# Nanobody substitutions at a winged helix-turn-helix interface

The target is an ArnR1-like winged helix-turn-helix domain-containing protein from the TACK group: MRRKYRSHVGILLDILRAIDSEGRATISRIILIANIPYERLKPYLEKLLREGYIREVFESEKKLYEVTEKGYKLMHELQMIKRVFDRLGFPL

The starting nanobody, numbered sequentially like the target: QVQLVESGGGLVQAGGSLRLSCAASGFTSSITTMAWYRQAPGKEREWVAAIYLKNDYTKYADSVKGRFTISRDNAKNTVYLQMNSLKPEDTAVYYCYVDSSDIYWGQGTQVTVSA

Structure prediction before any mutation:
Amino acid sequence: MRRKYRSHVGILLDILRAIDSEGRATISRIILIANIPYERLKPYLEKLLREGYIREVFESEKKLYEVTEKGYKLMHELQMIKRVFDRLGFPL
Amino acid sequence: QVQLVESGGGLVQAGGSLRLSCAASGFTSSITTMAWYRQAPGKEREWVAAIYLKNDYTKYADSVKGRFTISRDNAKNTVYLQMNSLKPEDTAVYYCYVDSSDIYWGQGTQVTVSA
Repeated sequence: MRRKYRSHVGILLDILRAIDSEGRATISRIILIANIPYERLKPYLEKLLREGYIREVFESEKKLYEVTEKGYKLMHELQMIKRVFDRLGFPL
Repeated sequence: QVQLVESGGGLVQAGGSLRLSCAASGFTSSITTMAWYRQAPGKEREWVAAIYLKNDYTKYADSVKGRFTISRDNAKNTVYLQMNSLKPEDTAVYYCYVDSSDIYWGQGTQVTVSA
């Protein structure tokens, strides 16, 4: 039985929604909510950080991630793409 | 059936205040996030403020910090946006946003700030 694969668009949206569902999220919470192992998550987080779509926040010595204003714009754009794919019946 | 009912928009002079409301009903899954977006004529829809129901953490766009306050009524699944010190550049259609099992948008309410 072959495993399902998500597109980069689907993965990015799932990561951003996972962070945003918590407001601020630890890496462990992102892994769980977005259903993505650390090794696959790491390069996405690095790109999102580098481009300013998310930022690191430190609270009580914990590293958390939160979506930036620029990141909310990306998340909205990805949601619009997902709506088109859902209407056409193509999963992301 | 899911419904988002927005109210509180209108015409106001610069420096004035408005309070927007969005009542959410018909959700079968827990709501995680409630937020406001806005769209000015000829511009893309932009995020304004969010509140996270897990811990009532709030976030604001830089352009509205210190002037707008997002809050909610714990009993009613209702989110509010208190908008003070309004400026003409705040003129837009304001949309309620809810994240639950899926993303839901309100119909929008017009806010017009005259100089």

All structures and binding outcomes here are computed predictions, with no measured affinities behind them.

## The CDR loops around target Arg17, Asp20 and Tyr72

Y97R, in the binder's CDR3, is predicted to weaken binding greatly. Tyr97 hydrogen-bonds to target Gln79, whereas arginine forms a salt bridge with target Asp20. Binder Ser100 gains a backbone hydrogen bond to target Arg17, but binder Asp99 loses its salt bridge to that residue. A new ion pair can evidently come at the expense of an existing one.

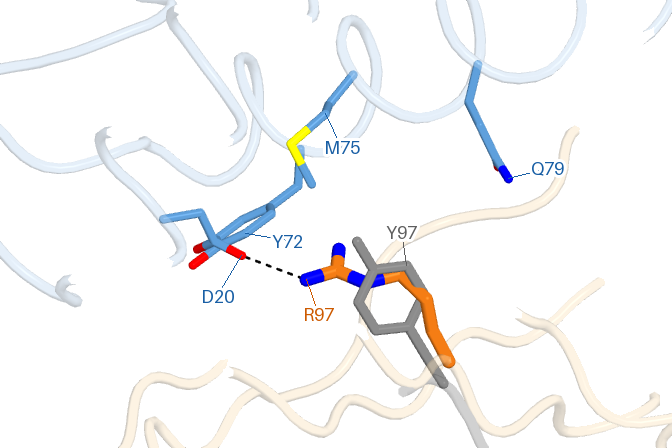
Y97R, with the old side chain gray, the new one orange, and target Asp20, Tyr72, Met75 and Gln79 blue. Here and below, any dashes link polar atoms that lie close in one sampled model; the text follows the consensus of the predictions, so the two can differ.

K59E in CDR2 with D102F in CDR3 is computed to be strongly unfavorable. Binder Lys59 pairs with target Glu66 and hydrogen-bonds to target Tyr72 and the Val67 backbone, while binder Asp102 only grazes target Arg17. The mutant cannot be placed reliably. Repulsion from Glu66 is plausible, although the phenylalanine may also contribute.

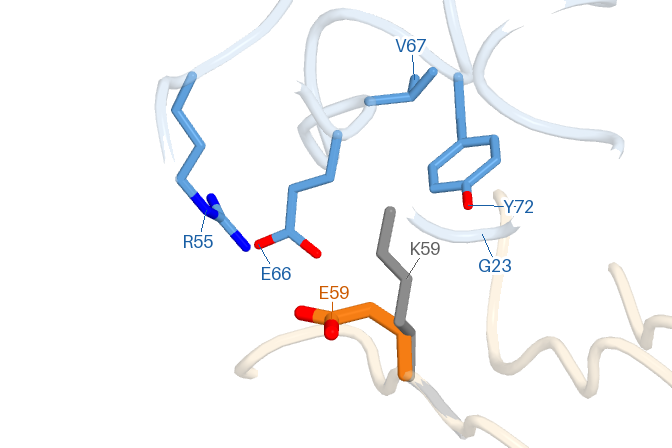
K59E overlaid on the baseline pose, near target Glu66, Val67 and Tyr72.

Combining T32L in CDR1 with Y97K weakens predicted binding. Leucine loses threonine's contact with target Ser21, and lysine trades the bond to target Gln79 for a salt bridge with target Asp20. The binder also docks differently, so the loss is hard to assign to either substitution.

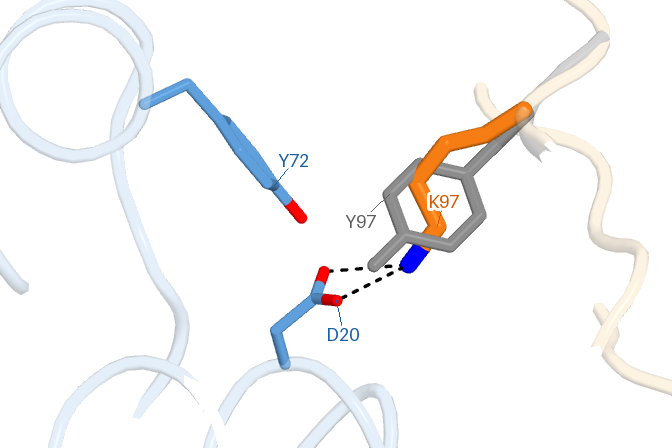
Y97K near target Asp20 and Tyr72, with the old binder overlaid on the new pose.

The CDR3 substitution D99T is predicted to weaken binding sharply. Aspartate's salt bridge with target Arg17 disappears, and neutral threonine finds no lasting partner. Packing against target Ser21, Glu22 and Gly23 also diminishes, suggesting that this ion pair helps seat the other loops.

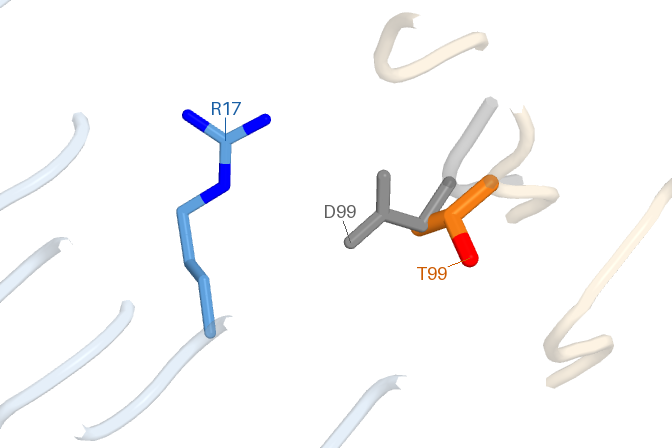
D99T beside target Arg17.

T33V in CDR1 with A50D in CDR2 is computed to be highly unfavorable. Binder Thr33 hydrogen-bonds to the backbone of target Asp20, while binder Ala50 makes no consistent contact. No dependable complex emerges. Valine lacks the hydroxyl, and aspartate adds negative charge near an acidic patch, so either could be responsible.

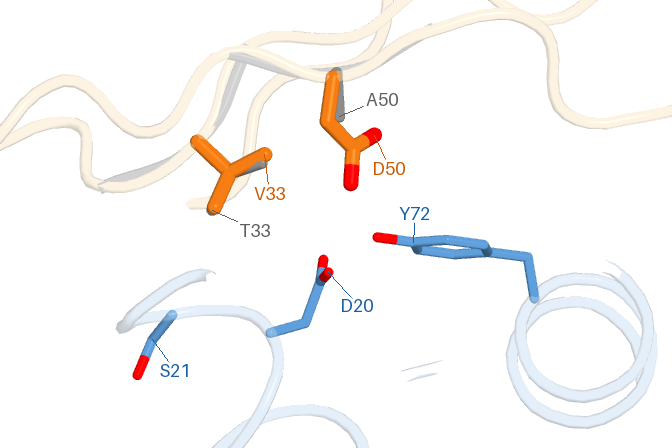
A50D and T33V overlaid on the baseline pose, with target Asp20, Ser21 and Tyr72.

Predicted binding is much weaker for the CDR2 pair Y52D and Y57G. Binder Tyr52 hydrogen-bonds to target Asp20 and Tyr72 and lies against Asp20, Glu22 and Gly23. Binder Tyr57 covers target Gly23 and Arg24 and bonds to Glu66. The mutant's placement is uncertain, probably because both rings are gone and a carboxylate faces acidic residues. The starting design remains the baseline.

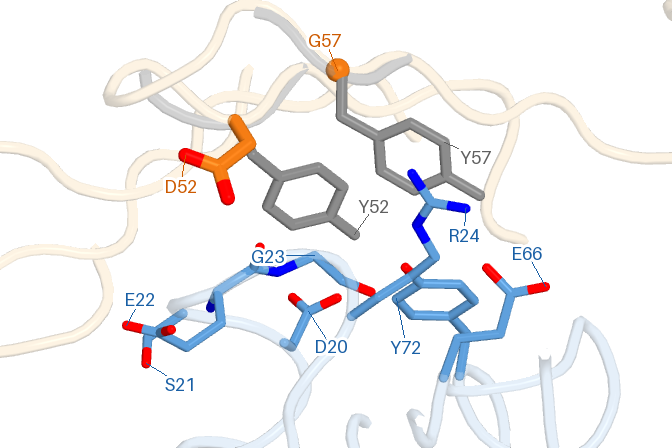
Y52D and Y57G overlaid on the baseline pose, with target Asp20, Glu22, Arg24, Glu66 and Tyr72.

## The target's Leu13 and Gln79 patch and the surface around Asp20

I103M in CDR3 is predicted to strengthen binding. Isoleucine rests against target Arg17 and Gln79. Methionine keeps those contacts, reaches target Leu13 and bonds to Gln79 through its backbone. Binder Trp105 also gains packing and a hydrogen bond with Gln79, while binder Tyr97 loses its bond there. The longer, unbranched side chain seems to fit this helical surface better, and the mutant becomes the baseline.

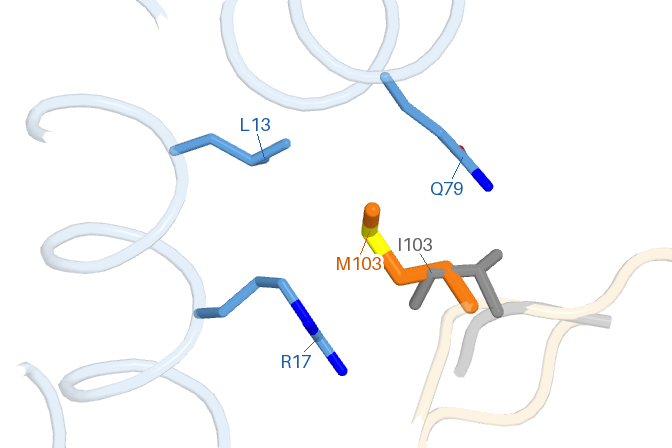
I103M with target Leu13, Arg17 and Gln79.

The CDR3 pair Y97W and S100F is computed to be very unfavorable. In the baseline, binder Tyr97 only brushes target Met75 and Gln79, and the backbone of binder Ser100 bonds to target Arg17. The mutant has no trustworthy docking arrangement. Crowding by either larger ring is a possible cause.

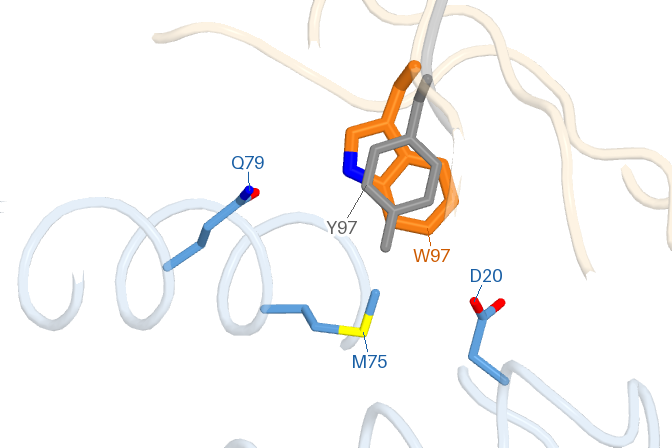
Y97W with target Asp20, Met75 and Gln79.

T33R with M103G is predicted to weaken binding. Arginine replaces the bond to target Asp20's backbone with a salt bridge to its side chain and leans on target Tyr72. Glycine gives up methionine's packing and makes a backbone bond to target Arg83. Polar contacts appear elsewhere, but binder Arg45 and Trp105 stop packing against target His76. The new bonds may not compensate for the lost packing.

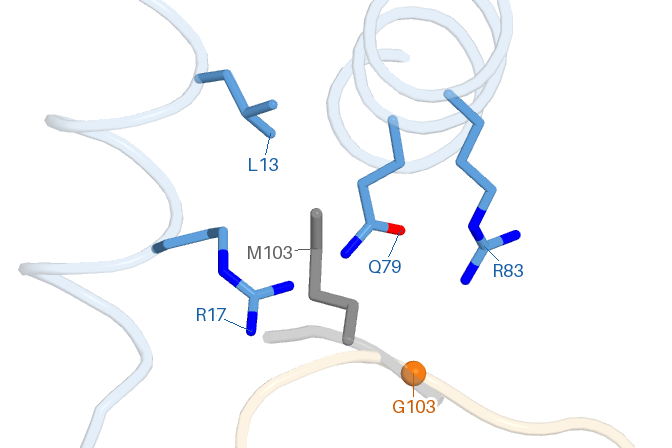
M103G with target Leu13, Arg17, Gln79 and Arg83.

Y52E with Y57G is computed to be strongly unfavorable. The tyrosines that cover the target around Gly23 are again removed, and no reliable pose results. Glutamate's extra reach over aspartate offers no rescue, though the shared Y57G prevents judging either acid alone.

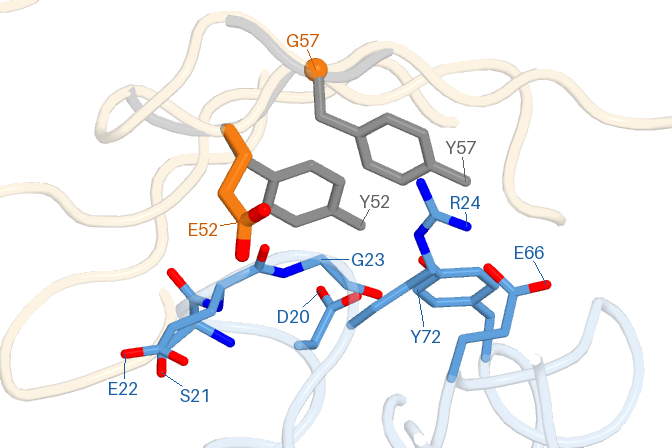
Y52E and Y57G overlaid on the baseline pose, with target Asp20, Glu22, Gly23, Arg24 and Glu66.

## CDR3 and CDR1 along the target's Arg17 helix

S101D in CDR3 leaves predicted binding essentially unchanged. Serine and aspartate both merely skim target Arg17. Neighboring binder Asp102 gains a salt bridge with target Arg83 without evident benefit, and the baseline keeps serine.

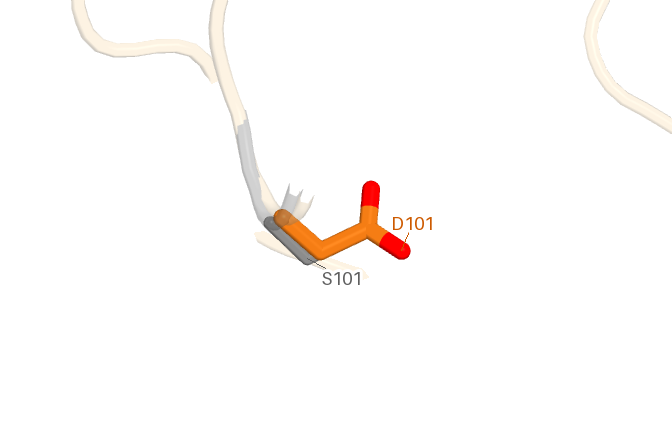
S101D, with no target residue close enough to be drawn.

T33N with S101D is computed to be favorable. Asparagine retains threonine's hydrogen bond to the backbone of target Asp20, and binder Asp101 stays at the fringe of target Arg17, so the contacts do not explain the gain. Because S101D alone is neutral, T33N appears to matter, by itself or together with it. Both join I103M in the baseline.

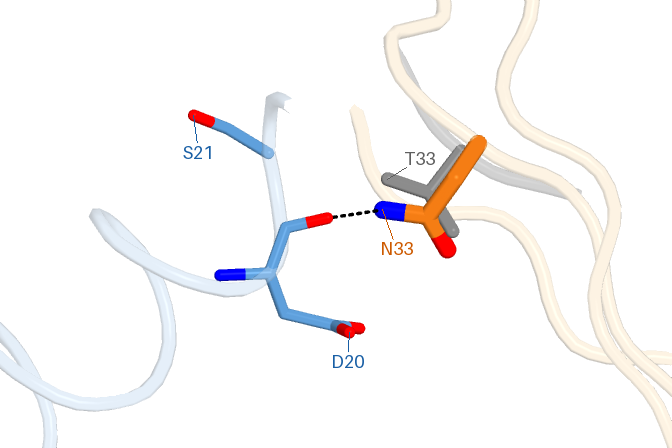
T33N beside target Asp20 and Ser21.

## The CDR2 face and the start of CDR3

Y52H with M103I is predicted to weaken binding substantially. Histidine still lies against target Glu22 and Gly23 but lacks tyrosine's hydrogen bonds to target Asp20 and Tyr72. Isoleucine no longer reaches target Leu13, and binder Trp105 loses its bond to target Gln79. A shorter ring and the reversal of a favorable substitution probably both contribute.

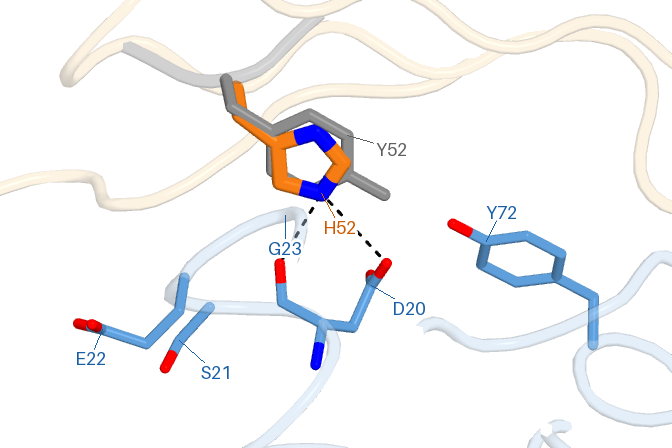
Y52H with target Asp20, Glu22, Gly23 and Tyr72.

For D99Y, the computed effect is highly unfavorable. Tyrosine makes only glancing contact with target Arg17 and Ser21 in place of the Arg17 salt bridge. As with D99T, binder Thr32 and Tyr52 lose packing. Since both a small and a large neutral replacement fare poorly, the negative charge seems to be what counts.

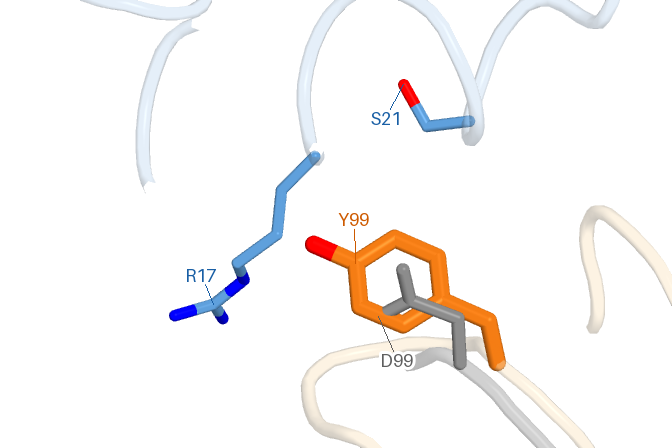
D99Y beside target Arg17 and Ser21.

Y52Q with D101N weakens predicted binding. Glutamine bonds to the side chain and backbone of target Asp20 and touches Gly23, but loses tyrosine's contacts with target Glu22 and Tyr72. Binder position 101 stays peripheral, while binder Asp102 gains a salt bridge with target Lys82. The missing ring is a plausible cause, although it is not tested alone.

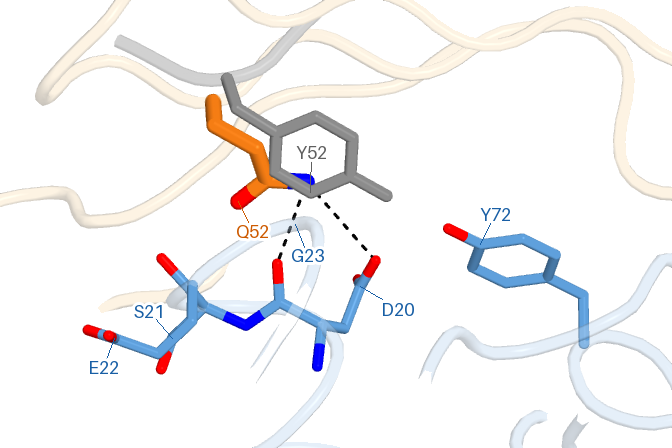
Y52Q with target Asp20, Glu22, Gly23 and Tyr72.

Y97R, now made on the current baseline, is computed to be strongly unfavorable. Binder Tyr97 has only marginal contact with target Met75, yet the mutant cannot be docked with confidence. So light a contact does not explain the loss. The site may simply suit tyrosine's shape and lack of charge.

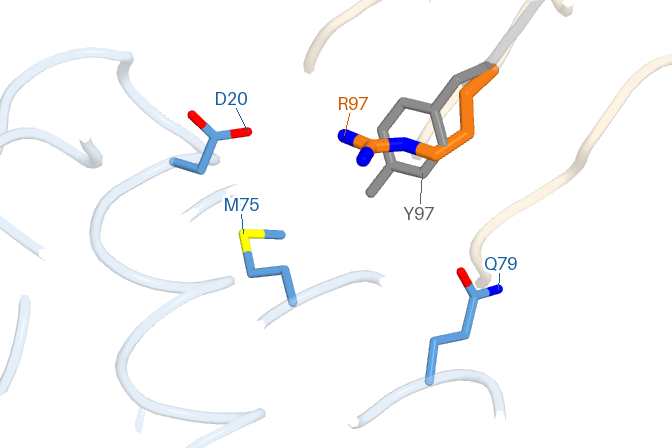
Y97R overlaid on the baseline pose, with target Asp20, Met75 and Gln79.

Y57R with K59W is predicted to weaken binding greatly. Binder Tyr57 rests on target Gly23 and Arg24 and bonds to Arg24 and Glu66. Binder Lys59 lies along target Glu66 and Tyr72, bonding to Tyr72 and the Val67 backbone. The mutant's pose is unresolved. Arginine might be repelled by target Arg24, and tryptophan is unlikely to reproduce lysine's slender reach.

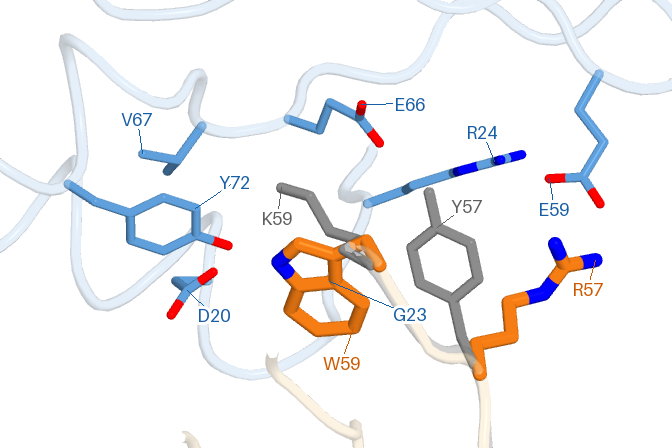
K59W and Y57R overlaid on the baseline pose, with target Gly23, Arg24, Glu66, Val67 and Tyr72.

## The whole interface

The best design carries T33N, S101D and I103M and is predicted to bind much more strongly than the starting nanobody: QVQLVESGGGLVQAGGSLRLSCAASGFTSSITNMAWYRQAPGKEREWVAAIYLKNDYTKYADSVKGRFTISRDNAKNTVYLQMNSLKPEDTAVYYCYVDSDDMYWGQGTQVTVSA

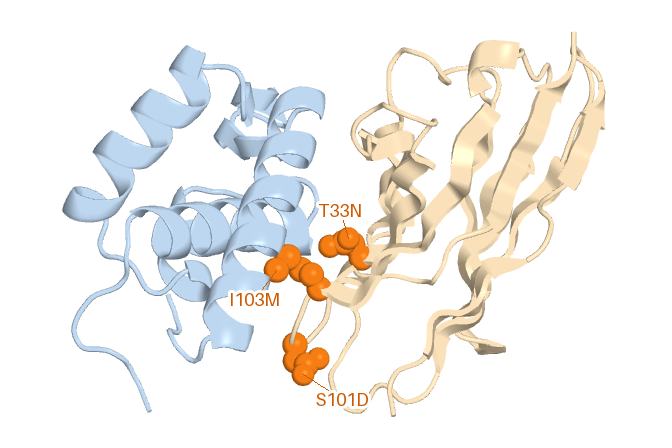
The final complex, with the target pale blue, the binder pale orange and the side chains that differ from the start as orange spheres.

In CDR3, the predictions favor aspartate at binder position 99 to pair with target Arg17. They also favor a long, flexible hydrophobic side chain at 103, where methionine spans target Leu13, Arg17 and Gln79. In CDR1, position 33 suits a compact hydrogen-bond donor to the backbone of target Asp20, with asparagine preferred when binder Asp101 is present.

In CDR2, the favored set is Tyr52, Tyr57 and Lys59, which combine packing with hydrogen bonds across target Asp20, Arg24, Glu66 and Tyr72. The evidence for each comes only from double mutants. Framework Arg45, Trp47 and Trp105 add further packing, but their alternatives are untested.

The predictions argue against neutralizing binder position 99, placing a positive charge at 97, stripping the CDR2 rings, or bringing acids toward target Asp20 and Glu66. They favor extending the existing packing over trading it for a new salt bridge.